Review of substitutions in a minibinder against a GOLD domain-containing protein

The target is a GOLD domain-containing protein from Bacteroidota.

Target sequence, possibly a single domain of the protein: MRNSYLIFALFAIFIMNNNAAKAQSGQELVDLCNIIADDATYLKDFQVKLDAAKPGEEKPNMKFSVVLSKSTQYRFSICNSKDYTGKAIVSLYDNNRLLGTNYLVATGKNYPFFDFKCQSTGVYHIFIDFKEGEQGLAVVLLSFVQKL

Starting binder sequence: MIPLKFLVFKNGEFVLKEKLVSESLSNFVLDNYKEIFEERREQMKNYFEDKSGKSPEEVKALMEKYDELMEKLLAYYDKLKAERDRKQQEEQQ

Backbone model:
Amino acid sequence: MRNSYLIFALFAIFIMNNNAAKAQSGQELVDLCNIIADDATYLKDFQVKLDAAKPGEEKPNMKFSVVLSKSTQYRFSICNSKDYTGKAIVSLYDNNRLLGTNYLVATGKNYPFFDFKCQSTGVYHIFIDFKEGEQGLAVVLLSFVQKL
Amino acid sequence: MIPLKFLVFKNGEFVLKEKLVSESLSNFVLDNYKEIFEERREQMKNYFEDKSGKSPEEVKALMEKYDELMEKLLAYYDKLKAERDRKQQEEQQ
Repeated sequence: MRNSYLIFALFAIFIMNNNAAKAQSGQELVDLCNIIADDATYLKDFQVKLDAAKPGEEKPNMKFSVVLSKSTQYRFSICNSKDYTGKAIVSLYDNNRLLGTNYLVATGKNYPFFDFKCQSTGVYHIFIDFKEGEQGLAVVLLSFVQKL
Repeated sequence: MIPLKFLVFKNGEFVLKEKLVSESLSNFVLDNYKEIFEERREQMKNYFEDKSGKSPEEVKALMEKYDELMEKLLAYYDKLKAERDRKQQEEQQ
């Protein structure tokens, strides 16, 4: 799965030398997201580009792992590229338990961020896909809000 | 590096902040600022209504403050975009 994105990334780098729209848009989105969401301290970003889901197939997704420290409030911020219709859904897990998300299933709404008050130092998992399986490009920022 | 103004939510309020950005990011913002800021407005409004615990009156006051500052910010970007476009046209002559 990730090898397919690496192949597209290499092809996009070549196209970027002749037409920089997609690669510059990705980094420009990171920089803009970091500026607009500047009420917390930047820690890490995750750039995610996923193709549209094929009919009858599960939505494409990406998964990342991070170490978070106890007694710390973190923020996960989501910025979607206007070049695509996809709205990113971010879900935070410890093992298999959902700890936070920017998406409310009952209303179908996406929110620009959610906070997580970490009570146990350890490895956490970030699962990212796009609403309705639409093609999308998004940045997810992990930021420090405060010590608890 | 180019100074640009942005509307950010800090310590429970909207404020205008100036940030130094690359020429590439500046051009992206100047080409898209209306769409970027309108999408952000709707996202923040939805967040305040649904997730913040704020009353409808508090949300209304926050969004009125956002709109007040945004009027100034849009005028600022209108001028900057016009100046950039004029310079680019002159360079192509």

The structures and binding effects described here, however plausible, are computed rather than measured.

Trial 1 makes Q43L in the binder's first helix, and predicted affinity falls sharply relative to the starting design. Gln43 rests against target Pro112, whereas the leucine variant cannot be placed on the target with confidence. The polar amide may matter here, though the contacts do not show why.

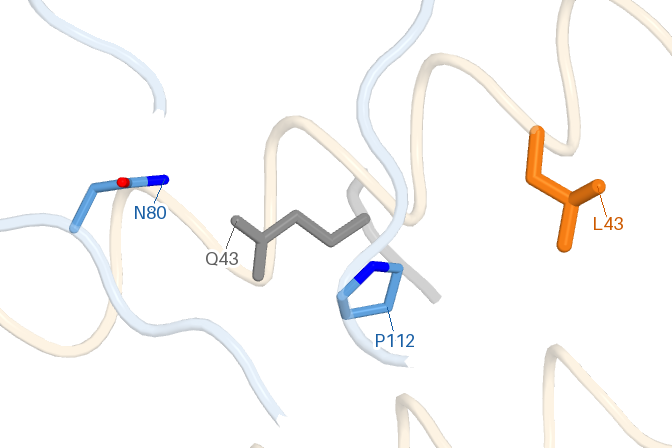
Q43L overlaid on the earlier pose near target Asn80 and Pro112, with the old side chain gray, the new one orange and target residues blue. In every panel, a dashed line is a polar contact in that particular model; the text counts only contacts that most of the models share.

Trial 2 makes Y47L in the same helix, and the binder is expected to bind about equally well. Tyr47 contacts target Phe113, while leucine also reaches target Tyr111 and Pro112. An aromatic ring seems dispensable against this nonpolar patch, but the starting design remains the current lead.

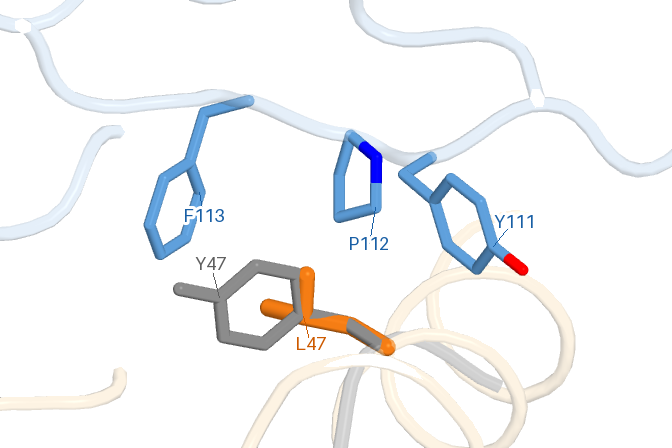
Y47L beside target Tyr111, Pro112 and Phe113.

In trial 3, F6Y in the binder's first strand, modelled engagement with the target fades. Phe6 lies against target Ile35, and tyrosine leaves no reliable bound arrangement. Its added hydroxyl may be hard to accommodate against a nonpolar surface.

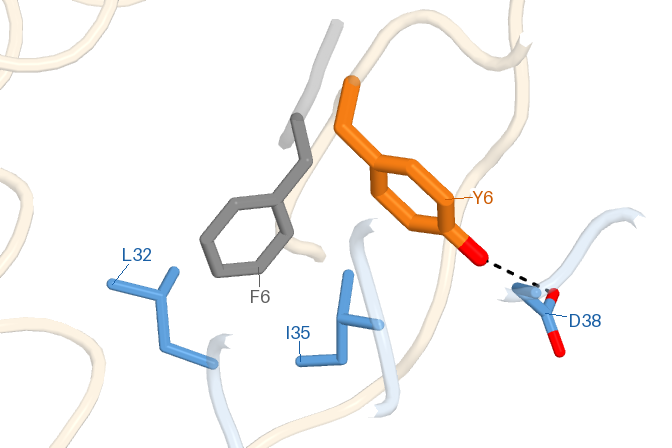
F6Y with target Leu32, Ile35 and Asp38.

Trial 4, D50I in the first helix, is predicted to give a worse binder. Asp50 forms a salt bridge with target Lys109 and both touches and hydrogen-bonds to target Tyr111. Isoleucine contacts both, plus target Leu104, but can make neither polar bond. The extra packing and a new salt bridge from binder Glu35 to target Lys82 apparently fail to compensate.

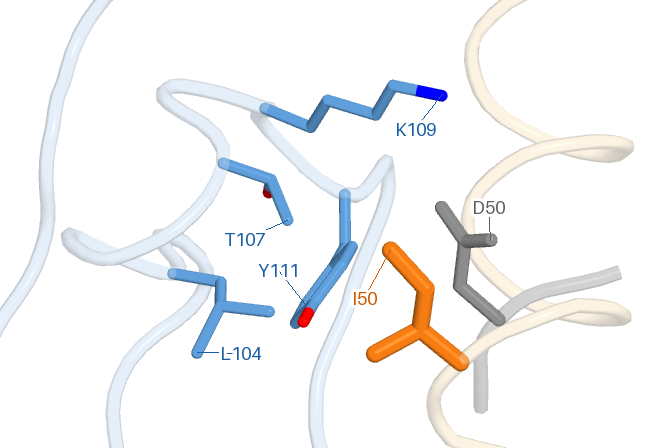
D50I among target Leu104, Thr107, Lys109 and Tyr111.

As for trial 5, R40Y in the first helix, computed binding ends up about where it was. Both side chains lean on target Ile36, suggesting that a ring can replace arginine's long aliphatic stem. Binder Lys10 also gains a salt bridge with target Asp38, without net benefit, and Arg40 stays.

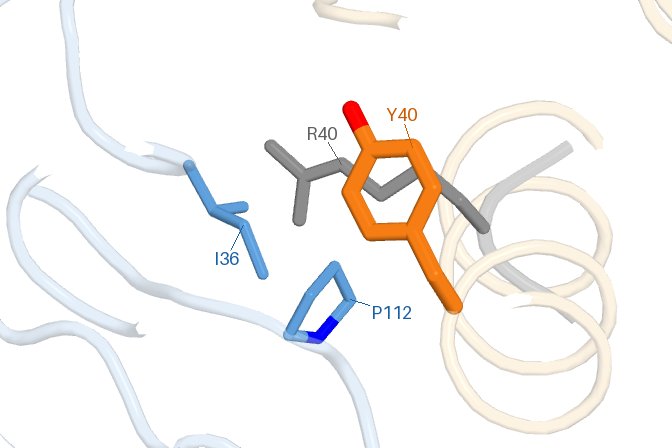
R40Y next to target Ile36 and Pro112.

The D50E variant of trial 6 is predicted to bind far worse. Where aspartate bonds to target Lys109 and Tyr111, glutamate yields no trustworthy model of the complex. The charge is unchanged and the side chain only one carbon longer, so the site probably depends on aspartate's exact reach as well as its acidity.

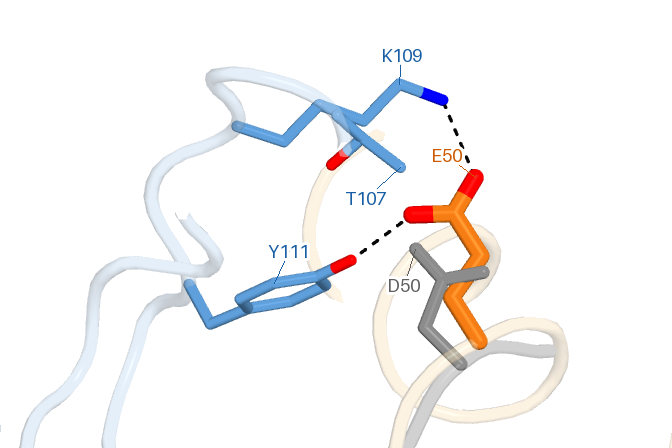
D50E with target Thr107, Lys109 and Tyr111.

For the F9R variant of trial 7, predicted affinity rises. Phe9, in the first strand, only grazes target Asp39. Arginine settles against target Asp38, and its backbone hydrogen-bonds to that of Asp39, while binder Phe28 gains contact with target Lys82. A positive charge plausibly suits this acidic loop, although Arg9 forms no salt bridge. This variant becomes the current lead.

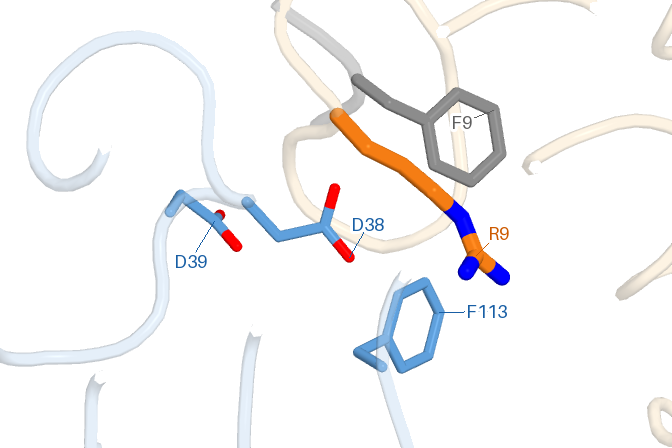
F9R near target Asp38, Asp39 and Phe113.

When Y47I is made in trial 8, the binder is expected to bind worse. In the current lead Tyr47 spans target Tyr111, Pro112 and Phe113, and isoleucine gives up Tyr111. Binder Arg9 loses its backbone bond, and binder Phe28 and Asn32 lose interactions with target Lys82, although binder Glu39 and Arg40 gain salt bridges. Since leucine is tolerated in the starting design, the trouble may be isoleucine's branch next to the backbone, which alters its reach and suits a helix less well.

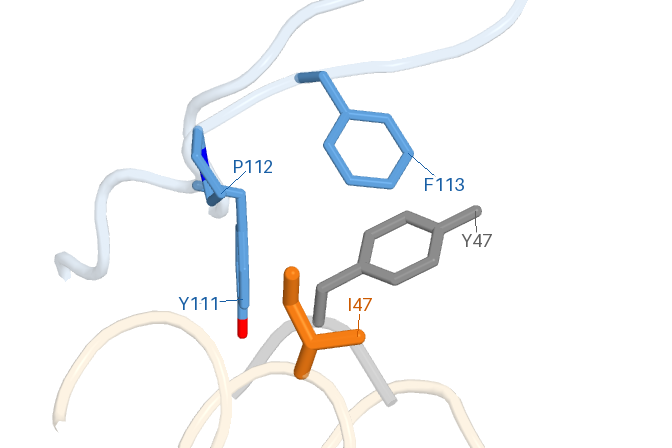
Y47I beside target Tyr111, Pro112 and Phe113.

With K10H in trial 9, modelled engagement remains steady. Lys10, in the first strand, touches target Asp39, and histidine keeps that contact while adding a hydrogen bond. The bond may merely offset the loss of positive charge beside an acid, and the substitution is not carried forward.

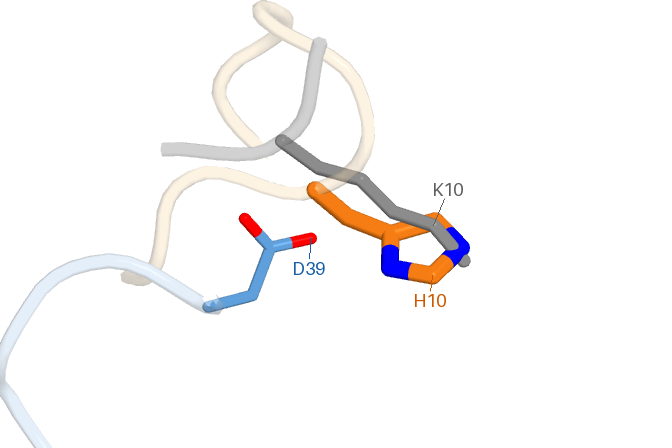
K10H next to target Asp39.

Trial 10, L25G in the first helix, gives what is predicted to be a weaker binder. Leu25 sits against target Asp31, while glycine scarcely reaches that residue or target Glu28. The binder shifts, so that its Ser24 loses a hydrogen bond to Glu28 and its Lys19 leaves target Ile35. Binder Arg9 trades its backbone bond with target Asp39 for one with Asp38 and ends up near the like charge of target Arg75. Leucine probably helps seat the helix, which glycine's flexibility may also loosen.

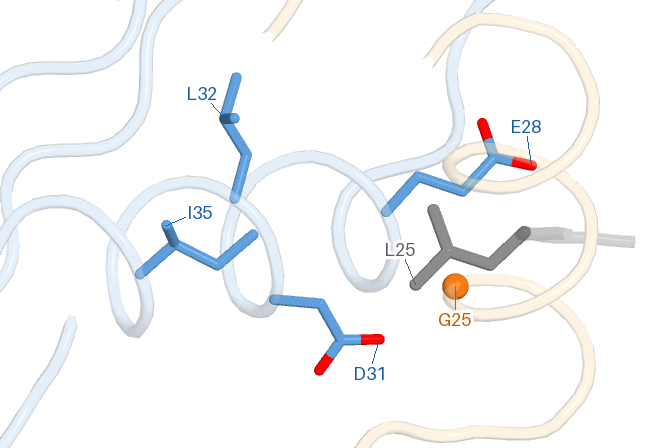
L25G among target Glu28, Asp31, Leu32 and Ile35.

As for Y47W in trial 11, the binder is computed to bind about as well as before. Tryptophan covers the same target residues as tyrosine, namely Tyr111, Pro112 and Phe113. The larger ring finds no new partner, and Tyr47 stays.

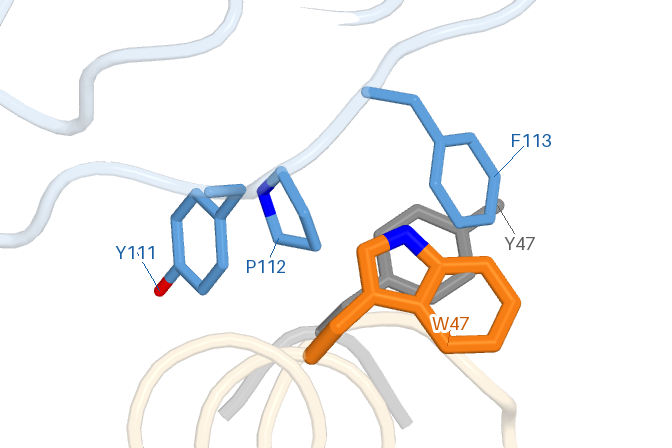
Y47W with target Tyr111, Pro112 and Phe113.

The R40Q variant of trial 12 binds worse in the prediction. Arg40 lies along target Ile36, which the shorter glutamine only brushes, and the backbone bond between binder Arg9 and target Asp39 disappears. Taken with the tolerance for tyrosine, this suggests that the position needs enough bulk to cover Ile36 more than it needs a charge.

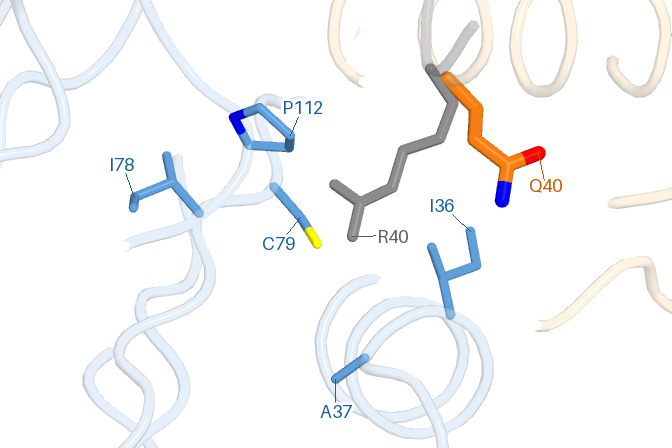
R40Q among target Ile36, Ala37, Ile78, Cys79 and Pro112.

For K19Y in trial 13, in the binder's second strand, predicted affinity rises relative to the current lead. Both side chains contact target Ile35, but a ring presumably offers it a broader, more rigid nonpolar face. Binder Phe6 now reaches target Leu32, and binder Lys10 forms a salt bridge with target Asp39, while Arg9 of the binder loses its backbone bond to that residue. K19Y joins F9R in the current lead.

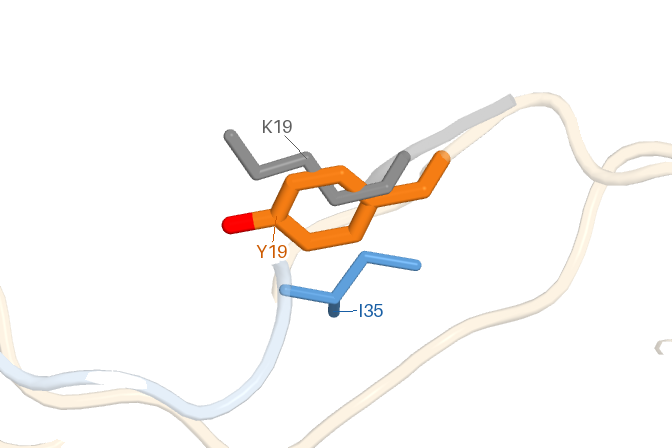
K19Y next to target Ile35.

When trial 14 makes R40Q on this new background, the binder is again expected to bind worse. Here Arg40 both rests on target Ile36 and hydrogen-bonds to its backbone, whereas glutamine holds no lasting contact with the target. Binder Lys10, Lys17 and Tyr19 gain polar bonds to target Asp38, but binder Arg9 leaves that residue and Lys10 loses its bridge to target Asp39. The repeat supports the need for reach at position 40.

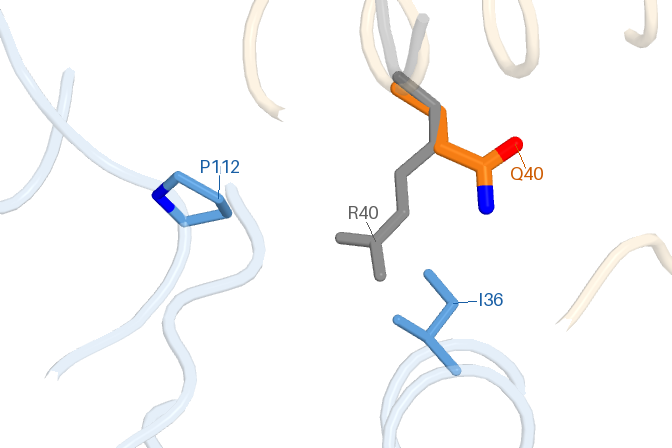
R40Q near target Ile36 and Pro112.

With F28Y in trial 15, in the first helix, modelled engagement intensifies greatly. Phe28 lies against target Gln24 and Lys82, while tyrosine instead hydrogen-bonds to the backbone of Lys82. Binder Ile36 and Glu39 also close in on Lys82, and binder Ser24 on target Glu28. The hydroxyl plausibly anchors the helix to the Lys82 loop, outweighing the loss of binder Asn32's hydrogen bond to Lys82, Glu39's salt bridge with target Lys87 and binder Arg9's contact with target Asp38. The substitution is carried into the current lead.

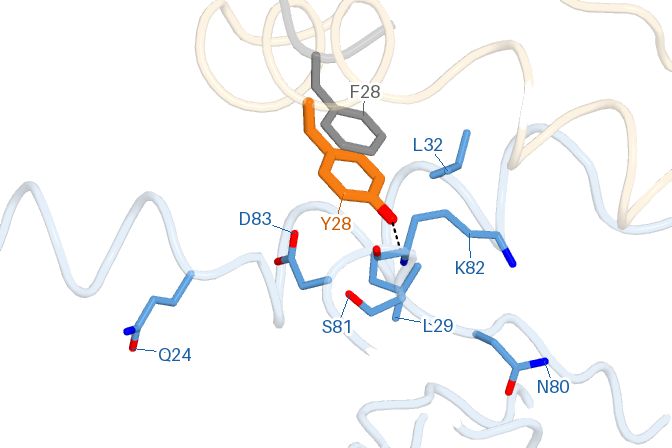
F28Y among target Gln24, Leu29, Leu32, Asn80, Ser81, Lys82 and Asp83.

Trial 16, E35P in the first helix, is predicted to be a neutral change. Glutamate and proline both touch target Lys82. Binder Tyr28 gains contact with target Leu32, while binder Leu25 loses target Asp31. Proline often disturbs a helix, and the contacts do not explain why it is tolerated here. Glu35 is retained.

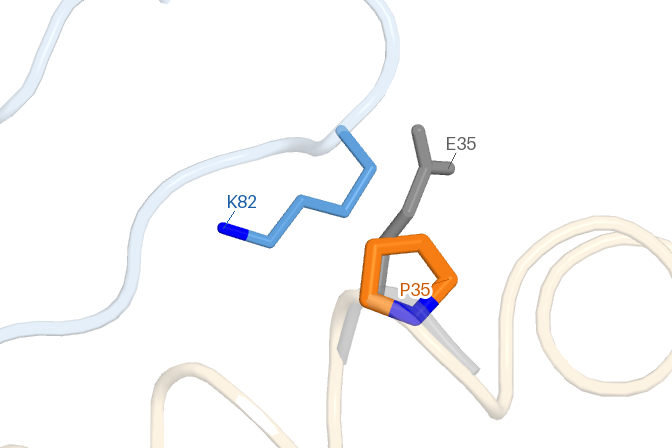
E35P beside target Lys82.

The best design of the series carries F9R, K19Y and F28Y. It is predicted to bind far better than the starting design, and its interface is modelled with confidence.

Final binder sequence: MIPLKFLVRKNGEFVLKEYLVSESLSNYVLDNYKEIFEERREQMKNYFEDKSGKSPEEVKALMEKYDELMEKLLAYYDKLKAERDRKQQEEQQ

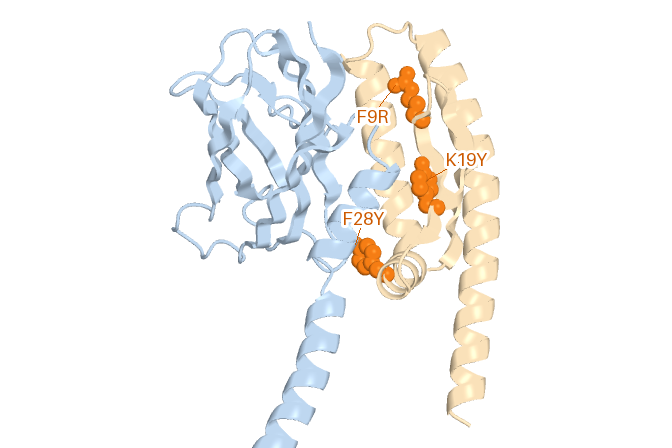
The whole final complex, with the target pale blue, the binder pale orange and the side chains that differ from the start as orange spheres.

The predictions favor a binder that covers the target's helical Leu32, Ile35 and Ile36 with substantial nonpolar surface. Binder Phe6, Val8 and Tyr19 gather on target Ile35, binder Ile36 meets target Leu32, and binder Leu25 rests nearby on target Glu28 and Asp31. Position 40 needs a long or bulky side chain, such as arginine or tyrosine, to reach target Ile36. Further along the binder's helix, position 47 accepts tyrosine, leucine or tryptophan against target Pro112 and Phe113.

Around this packing, the predictions favor precisely placed polar groups on the binder: Tyr28 bonding to the backbone of target Lys82, Gln43 beside target Pro112, and Asp50 pairing with target Lys109 and Tyr111. Arginine is preferred to phenylalanine at position 9, although its contacts with the acidic loop do not persist in the final model. The substitutions to avoid most are leucine at 43 and glutamate at 50, followed by tyrosine at 6, glycine at 25, glutamine at 40, and isoleucine at 47 or 50.